Nanobody mutations against a Bacteroidales polyketide cyclase

The target was a polyketide cyclase from Bacteroidales, or possibly one domain of it: MTSFESKTVRIAHSSERVFELLSDLSNLERFKGALNAPGNEKLKITGYNKDSLSIEVSPIGSITFRIIDREPNKTIKFEAENSPLPLNLWIQLVSTGENETASRITVKAELNPFIKPMVSKPLQEGVDKMADMLVILPYE

The starting binder was a nanobody (VHH): QVQLVETGGGLVQPGGSLRLSCTASGFTFSNWFMTWYRQAPGKQRELVAVIFPDGETTNYTDSVRGRFTISRDNTKNMVYLQMNSLKPEDTAVYYCNVYNSSSWGQGTQVTVSS

The site comprised three stretches of the target. One ran from the loop residues Ser58 and Pro59 into a strand at Ile60, Gly61 and Ser62. Another was the loop from Asn82 to Pro86. The third included Asn112, Phe114 and Ile115 in a loop, followed by Pro117, Met118 and Val119 in a helix. Residues are numbered sequentially along each chain, without an antibody numbering scheme. Nothing here was measured: the structures and effects on binding are a prediction model's guesses, presumably sensible ones.

The first candidate, N59I in CDR2, underperformed the starting design in silico. Neither version could be placed on the target with confidence, so no contacts explained the difference. The binder kept Asn59.

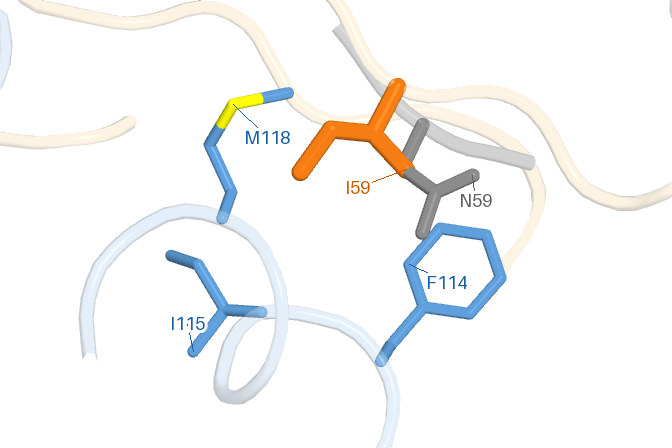
N59I is shown with target Phe114, Ile115 and Met118, with the old side chain in gray, the new one in orange and target residues in blue. Each close-up shows one of several predicted models, with close polar atoms joined by dashes; the description keeps to bonds found in a majority of the models.

N100R, in CDR3, was predicted to strengthen binding and became the best design so far. The nanobody now had a credible pose, in which Arg100 hydrogen-bonded to the backbone of target Ser83 and lay against Leu85 and Pro86. Arginine reaches farther than asparagine, and its aliphatic stem and polar tip probably suited a loop offering both nonpolar side chains and backbone carbonyls.

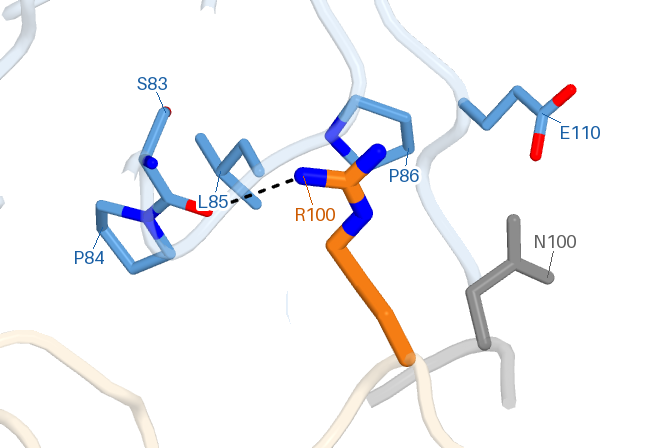
N100R is shown with target Ser83, Pro84, Leu85, Pro86 and Glu110.

With V50F in CDR2, predicted binding was much weaker. Val50 had rested against target Phe114 and Ile115, whereas the phenylalanine variant had no reliable pose. The ring may have been too bulky for the space, and valine stayed.

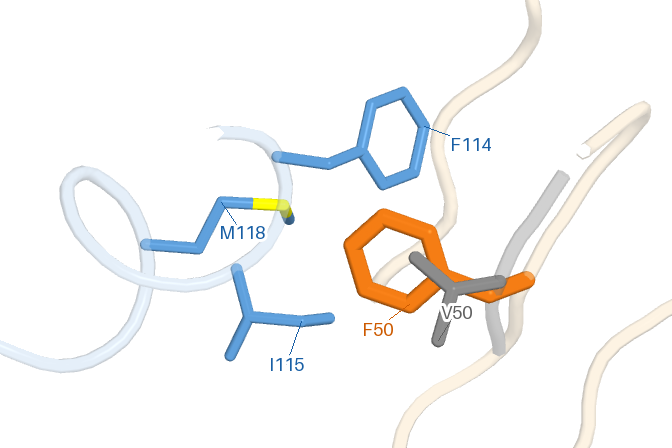
V50F is shown beside target Phe114, Ile115 and Met118.

The CDR1 mutation N31A left predicted binding about the same and was not kept. Asn31 had only grazed target Ser62, Asn82 and Pro84, and alanine just brushed Pro84. Elsewhere, binder Thr57 gained contact with target Pro59, while binder Phe33 lost contact with target Val119. The asparagine side chain seemed to contribute little at this stage.

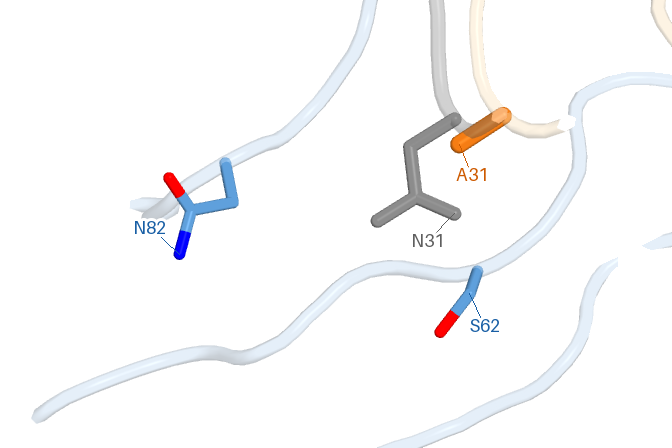
N31A is shown with target Ser62 and Asn82.

The calculation strongly disfavored V50S, which was dropped. With serine in place of the valine that met target Phe114 and Ile115, the binder's placement became uncertain. A small polar side chain would cover those hydrophobic residues poorly. Together with V50F, this suggested that both size and nonpolar character mattered here.

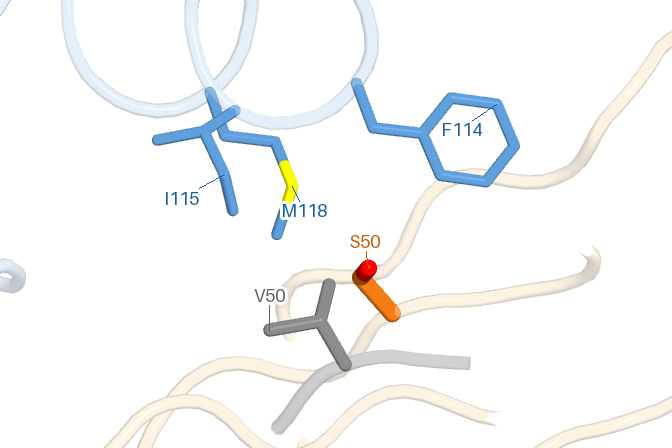
V50S is shown beside target Phe114, Ile115 and Met118.

R100W was predicted to diminish binding, so Arg100 remained. Arginine had bonded to the backbone of target Ser83 and touched Leu85 and Pro86, but tryptophan gave no dependable pose. A rigid aromatic ring apparently could not stand in for a flexible, charged side chain along this loop.

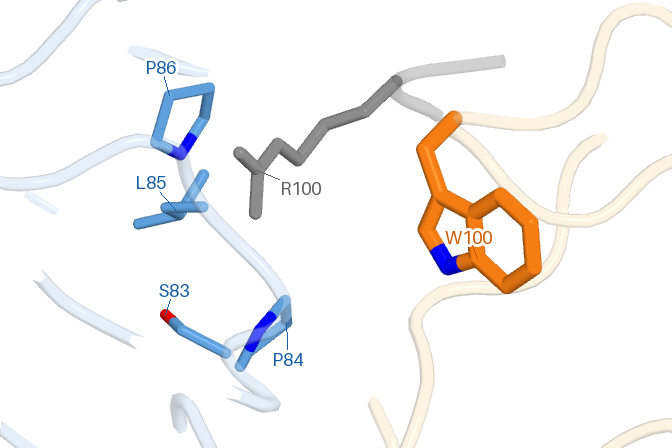
R100W is shown with the target loop from Ser83 to Pro86.

F52L, in CDR2, outperformed the best design so far by a wide margin in silico and was carried forward. Phe52 had contacted target Pro59, Met118 and Val119, and leucine retained Pro59 and Met118. Meanwhile, binder Asp54 and Thr57 came against target Pro59, and binder Asn31 against target Ser62. The smaller hydrophobic residue may have let the surrounding loops settle closer, more than repaying the lost contact.

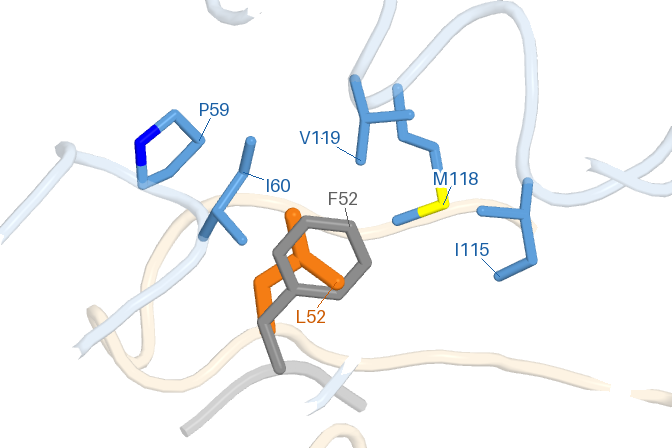
F52L is shown with target Pro59, Ile60, Ile115, Met118 and Val119.

At the next CDR2 position, P53V made no appreciable difference to predicted binding. Proline and valine each leaned on target Ile60, consistent with an even exchange of compact nonpolar side chains. The next candidate was therefore built on the Pro53 design.

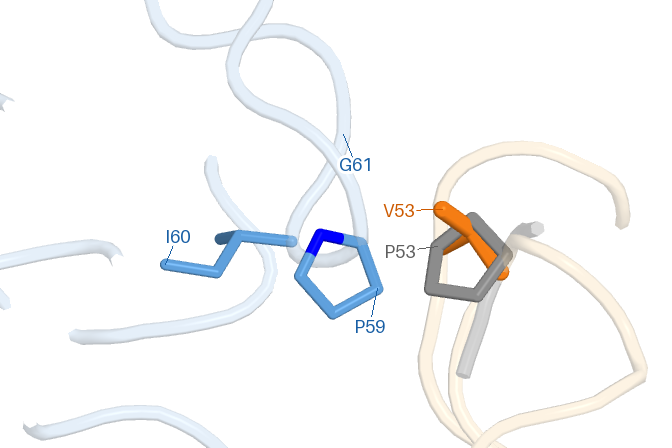
P53V is shown with target Pro59, Ile60 and Gly61.

P53L was predicted to weaken binding greatly and was discarded. Leucine kept the contact with target Ile60 and added Gly61, but binder Asn31 lost its packing against target Ser62 and its hydrogen bonds to the Ser62 and Asn82 backbones. The longer side chain may have pushed CDR1 away, gaining a local contact at the expense of a neighboring loop.

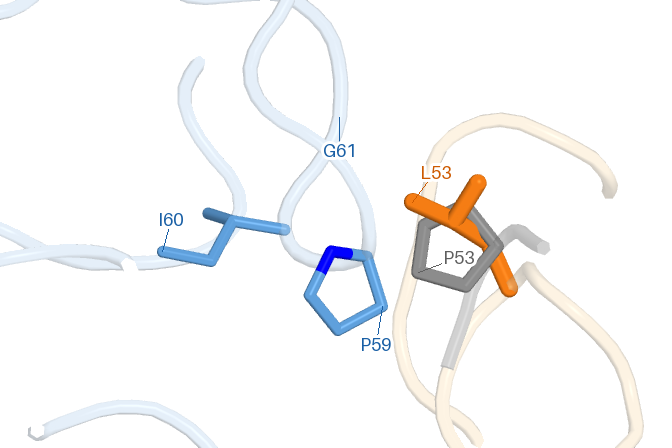
P53L is shown with target Pro59, Ile60 and Gly61.

A candidate combining P53L with R100T badly underperformed in silico, and neither mutation was kept. In the best design so far, Pro53 touched target Ile60, and Arg100 by now rested only on target Pro86. The double mutant could not be placed reliably. Because P53L had already fared poorly alone, the effect of threonine remained unclear.

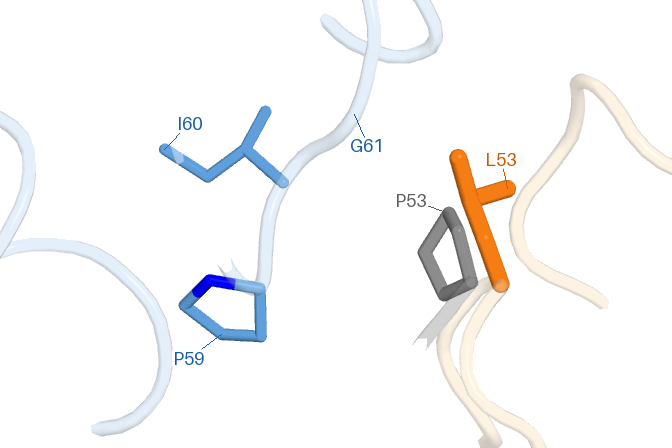
The P53L mutation of this pair is shown with target Pro59, Ile60 and Gly61.

N31R and F33W, made together in CDR1, were predicted to boost binding, and both were adopted. Trp33 preserved the phenylalanine's contacts with target Ile60, Pro84, Leu85, Ile115 and Val119, and added a hydrogen bond to the Ile60 backbone. Tryptophan offers a ring NH that phenylalanine lacks, a plausible advantage beside a strand. Arg31 gave up the asparagine's bonds to the backbones of target Ser62 and Asn82 and only skimmed Ser62, while binder Trp32 gained contact with target Asn82. These contacts made Trp33 an appealing explanation, but neither mutation was tested alone.

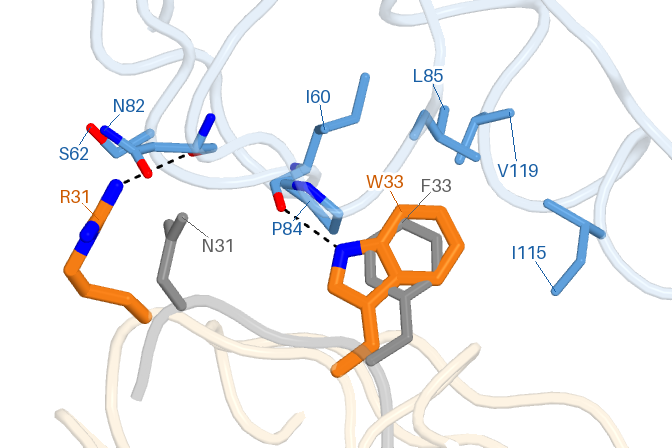
N31R and F33W are shown with target Ile60, Ser62, Asn82, Pro84, Leu85, Ile115 and Val119.

P53V was tried again on this background, where the calculation favored it, and it joined the best design so far. Whereas Pro53 had lain against target Ile60, Val53 met Gly61 and formed a backbone-to-backbone hydrogen bond with target Pro59. Replacing proline frees a backbone NH and relaxes the loop's geometry, which may have allowed that bond. Since the same mutation had been neutral earlier, its benefit appeared to depend on the altered CDR1.

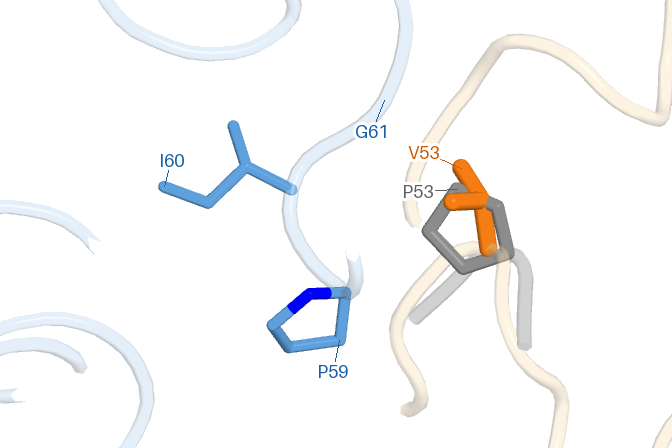
P53V is shown beside target Pro59, Ile60 and Gly61.

Predicted binding was essentially unchanged by R31H, and Arg31 stayed. In the Val53 design, arginine hydrogen-bonded to the backbone of target Asn82. Histidine did likewise and also packed against Ser62 and Asn82. However, binder Trp32 lost contact with target Asn82, and binder Val53 lost its bond to target Pro59, so the gains and losses may have canceled.

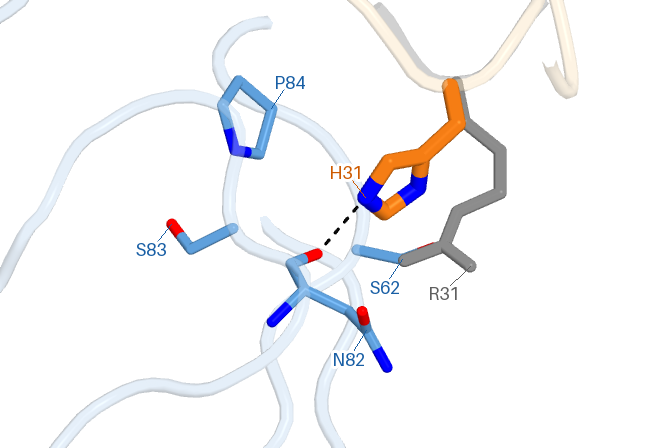
R31H is shown with target Ser62, Asn82, Ser83 and Pro84.

Pairing W33Y in CDR1 with Y99K in CDR3 made predicted binding far weaker, and the pair was rejected. Tyr33 still met target Pro84 and Ile115 but lost Leu85, Val119 and Ile60, including the backbone hydrogen bond. Tyr99 had bonded to target Asn112 and packed against Ile115, whereas lysine found no consistent partner. Binder Arg100 also came away from target Pro86. Both mutations reduced the aromatic surface facing a hydrophobic patch, and their costs could not be separated.

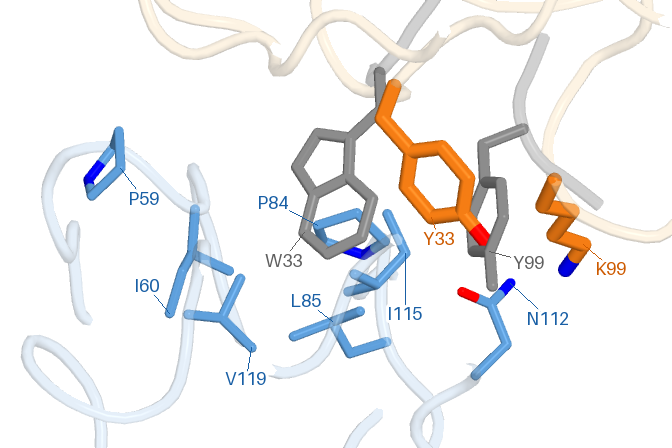
W33Y and Y99K are shown with target Pro59, Ile60, Pro84, Leu85, Asn112, Ile115 and Val119.

The CDR3 pair Y99T and R100Q was disfavored by the calculation and set aside. Thr99 lost the tyrosine's interactions with target Asn112 and Ile115 and scarcely reached Pro84. Gln100 replaced the arginine's packing against target Pro86 with glancing contacts at Ser83, Pro84 and Pro86. The backbone bond between binder Val53 and target Pro59 also disappeared. The shorter side chains probably lacked reach, though either could have caused most of the decline.

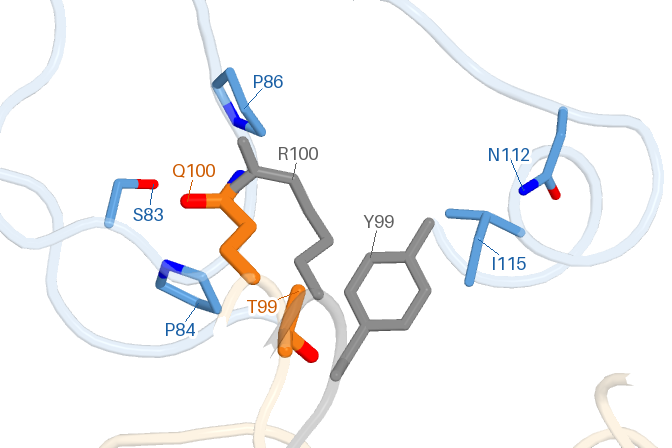
Y99T and R100Q are shown with target Ser83, Pro84, Pro86, Asn112 and Ile115.

D54P in CDR2, together with Y99W in CDR3, was predicted to diminish binding sharply, and neither was retained. Pro54 contacted target Pro59 as aspartate had. Trp99 lay against target Asn112 and Ile115 but lacked the tyrosine's hydrogen bond to Asn112. That loss, strain from a proline in CDR2, or both could have been responsible.

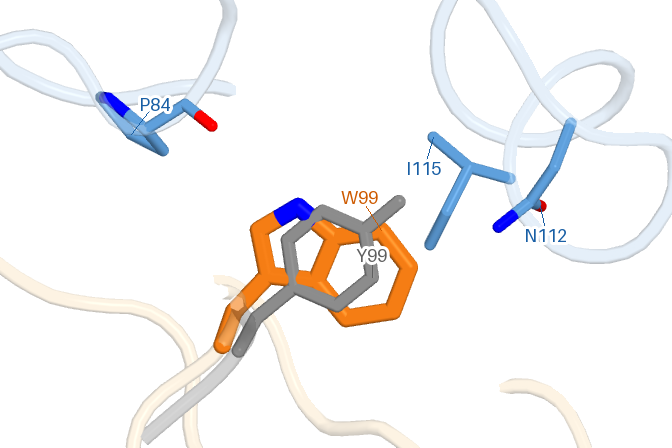
The Y99W mutation of this pair is shown with target Pro84, Asn112 and Ile115.

V50W, in CDR2, underperformed heavily in silico, leaving valine in place. Tryptophan touched the same target residues as valine: Phe114, Ile115 and Met118. Elsewhere, binder Tyr99 lost its bond to target Asn112 and gained contact with Pro84, binder Arg100 regained its bond to the target Ser83 backbone, and binder Trp32 parted from target Asn82. These scattered changes suggested that the large ring had shifted how the whole nanobody sat.

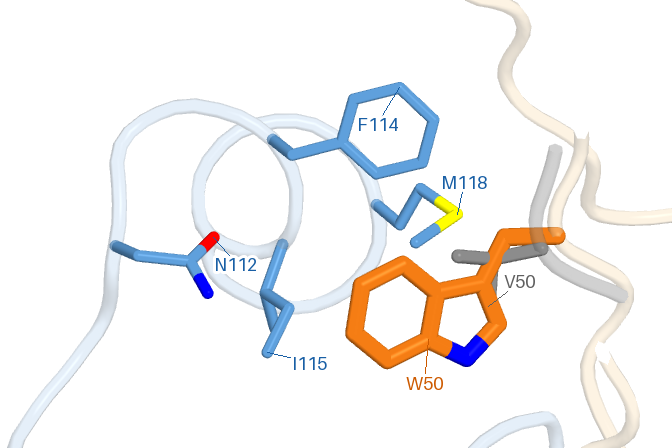
V50W is shown with target Asn112, Phe114, Ile115 and Met118.

The best design overall carried N31R, F33W, F52L, P53V and N100R. It far outperformed the starting nanobody in silico, and its interface was predicted with confidence. Its sequence was: QVQLVETGGGLVQPGGSLRLSCTASGFTFSRWWMTWYRQAPGKQRELVAVILVDGETTNYTDSVRGRFTISRDNTKNMVYLQMNSLKPEDTAVYYCNVYRSSSWGQGTQVTVSS

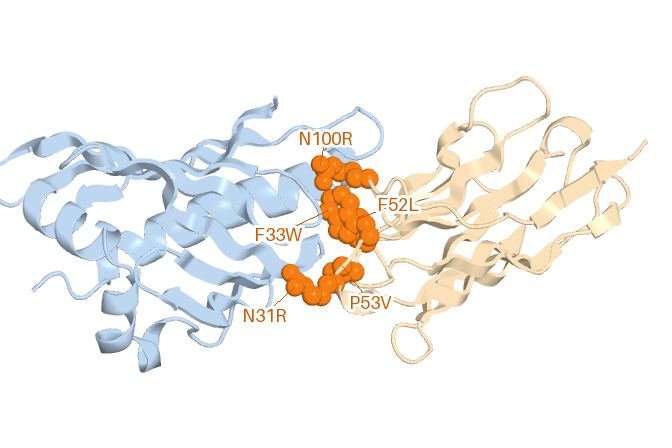
The whole final complex is shown with the target in pale blue, the binder in pale orange and the side chains that differ from the start as orange spheres.

The predictions favored a binder that covered the target's hydrophobic side chains while hydrogen-bonding to the backbone around them. At the center, binder position 33 suited a large aromatic residue able to donate a hydrogen bond: tryptophan bridged all three stretches of the site and bonded to target Ile60. Beside it, Trp32 covered target Asn82, Ser83 and Pro84. Position 31 was more permissive, with alanine matching asparagine and histidine matching arginine.

In CDR2, the calculation preferred modestly sized aliphatic residues. Val50 fitted against target Phe114, Ile115 and Met118, and Leu52 against target Pro59 and Met118. Val53 supplied a backbone bond to target Pro59 once Arg31 and Trp33 were present. Binder Asp54, Thr57 and Asn59, with framework Leu47, completed the surface over target Pro59, Phe114 and Met118, although their preferences were explored little or not at all. In CDR3, the favored residues were a tyrosine at 99, bonding to target Asn112 while covering Ile115, and a long, flexible arginine at 100, reaching target Pro86.

The predictions argued against aromatic residues or serine at binder position 50, phenylalanine at 52, leucine at 53 and tryptophan at 100. Replacing Tyr99 also looked risky, though it was only tried alongside other mutations. Extra bulk in CDR2 deserved particular caution, because it could preserve or add local contacts in the model while hydrogen bonds were lost elsewhere.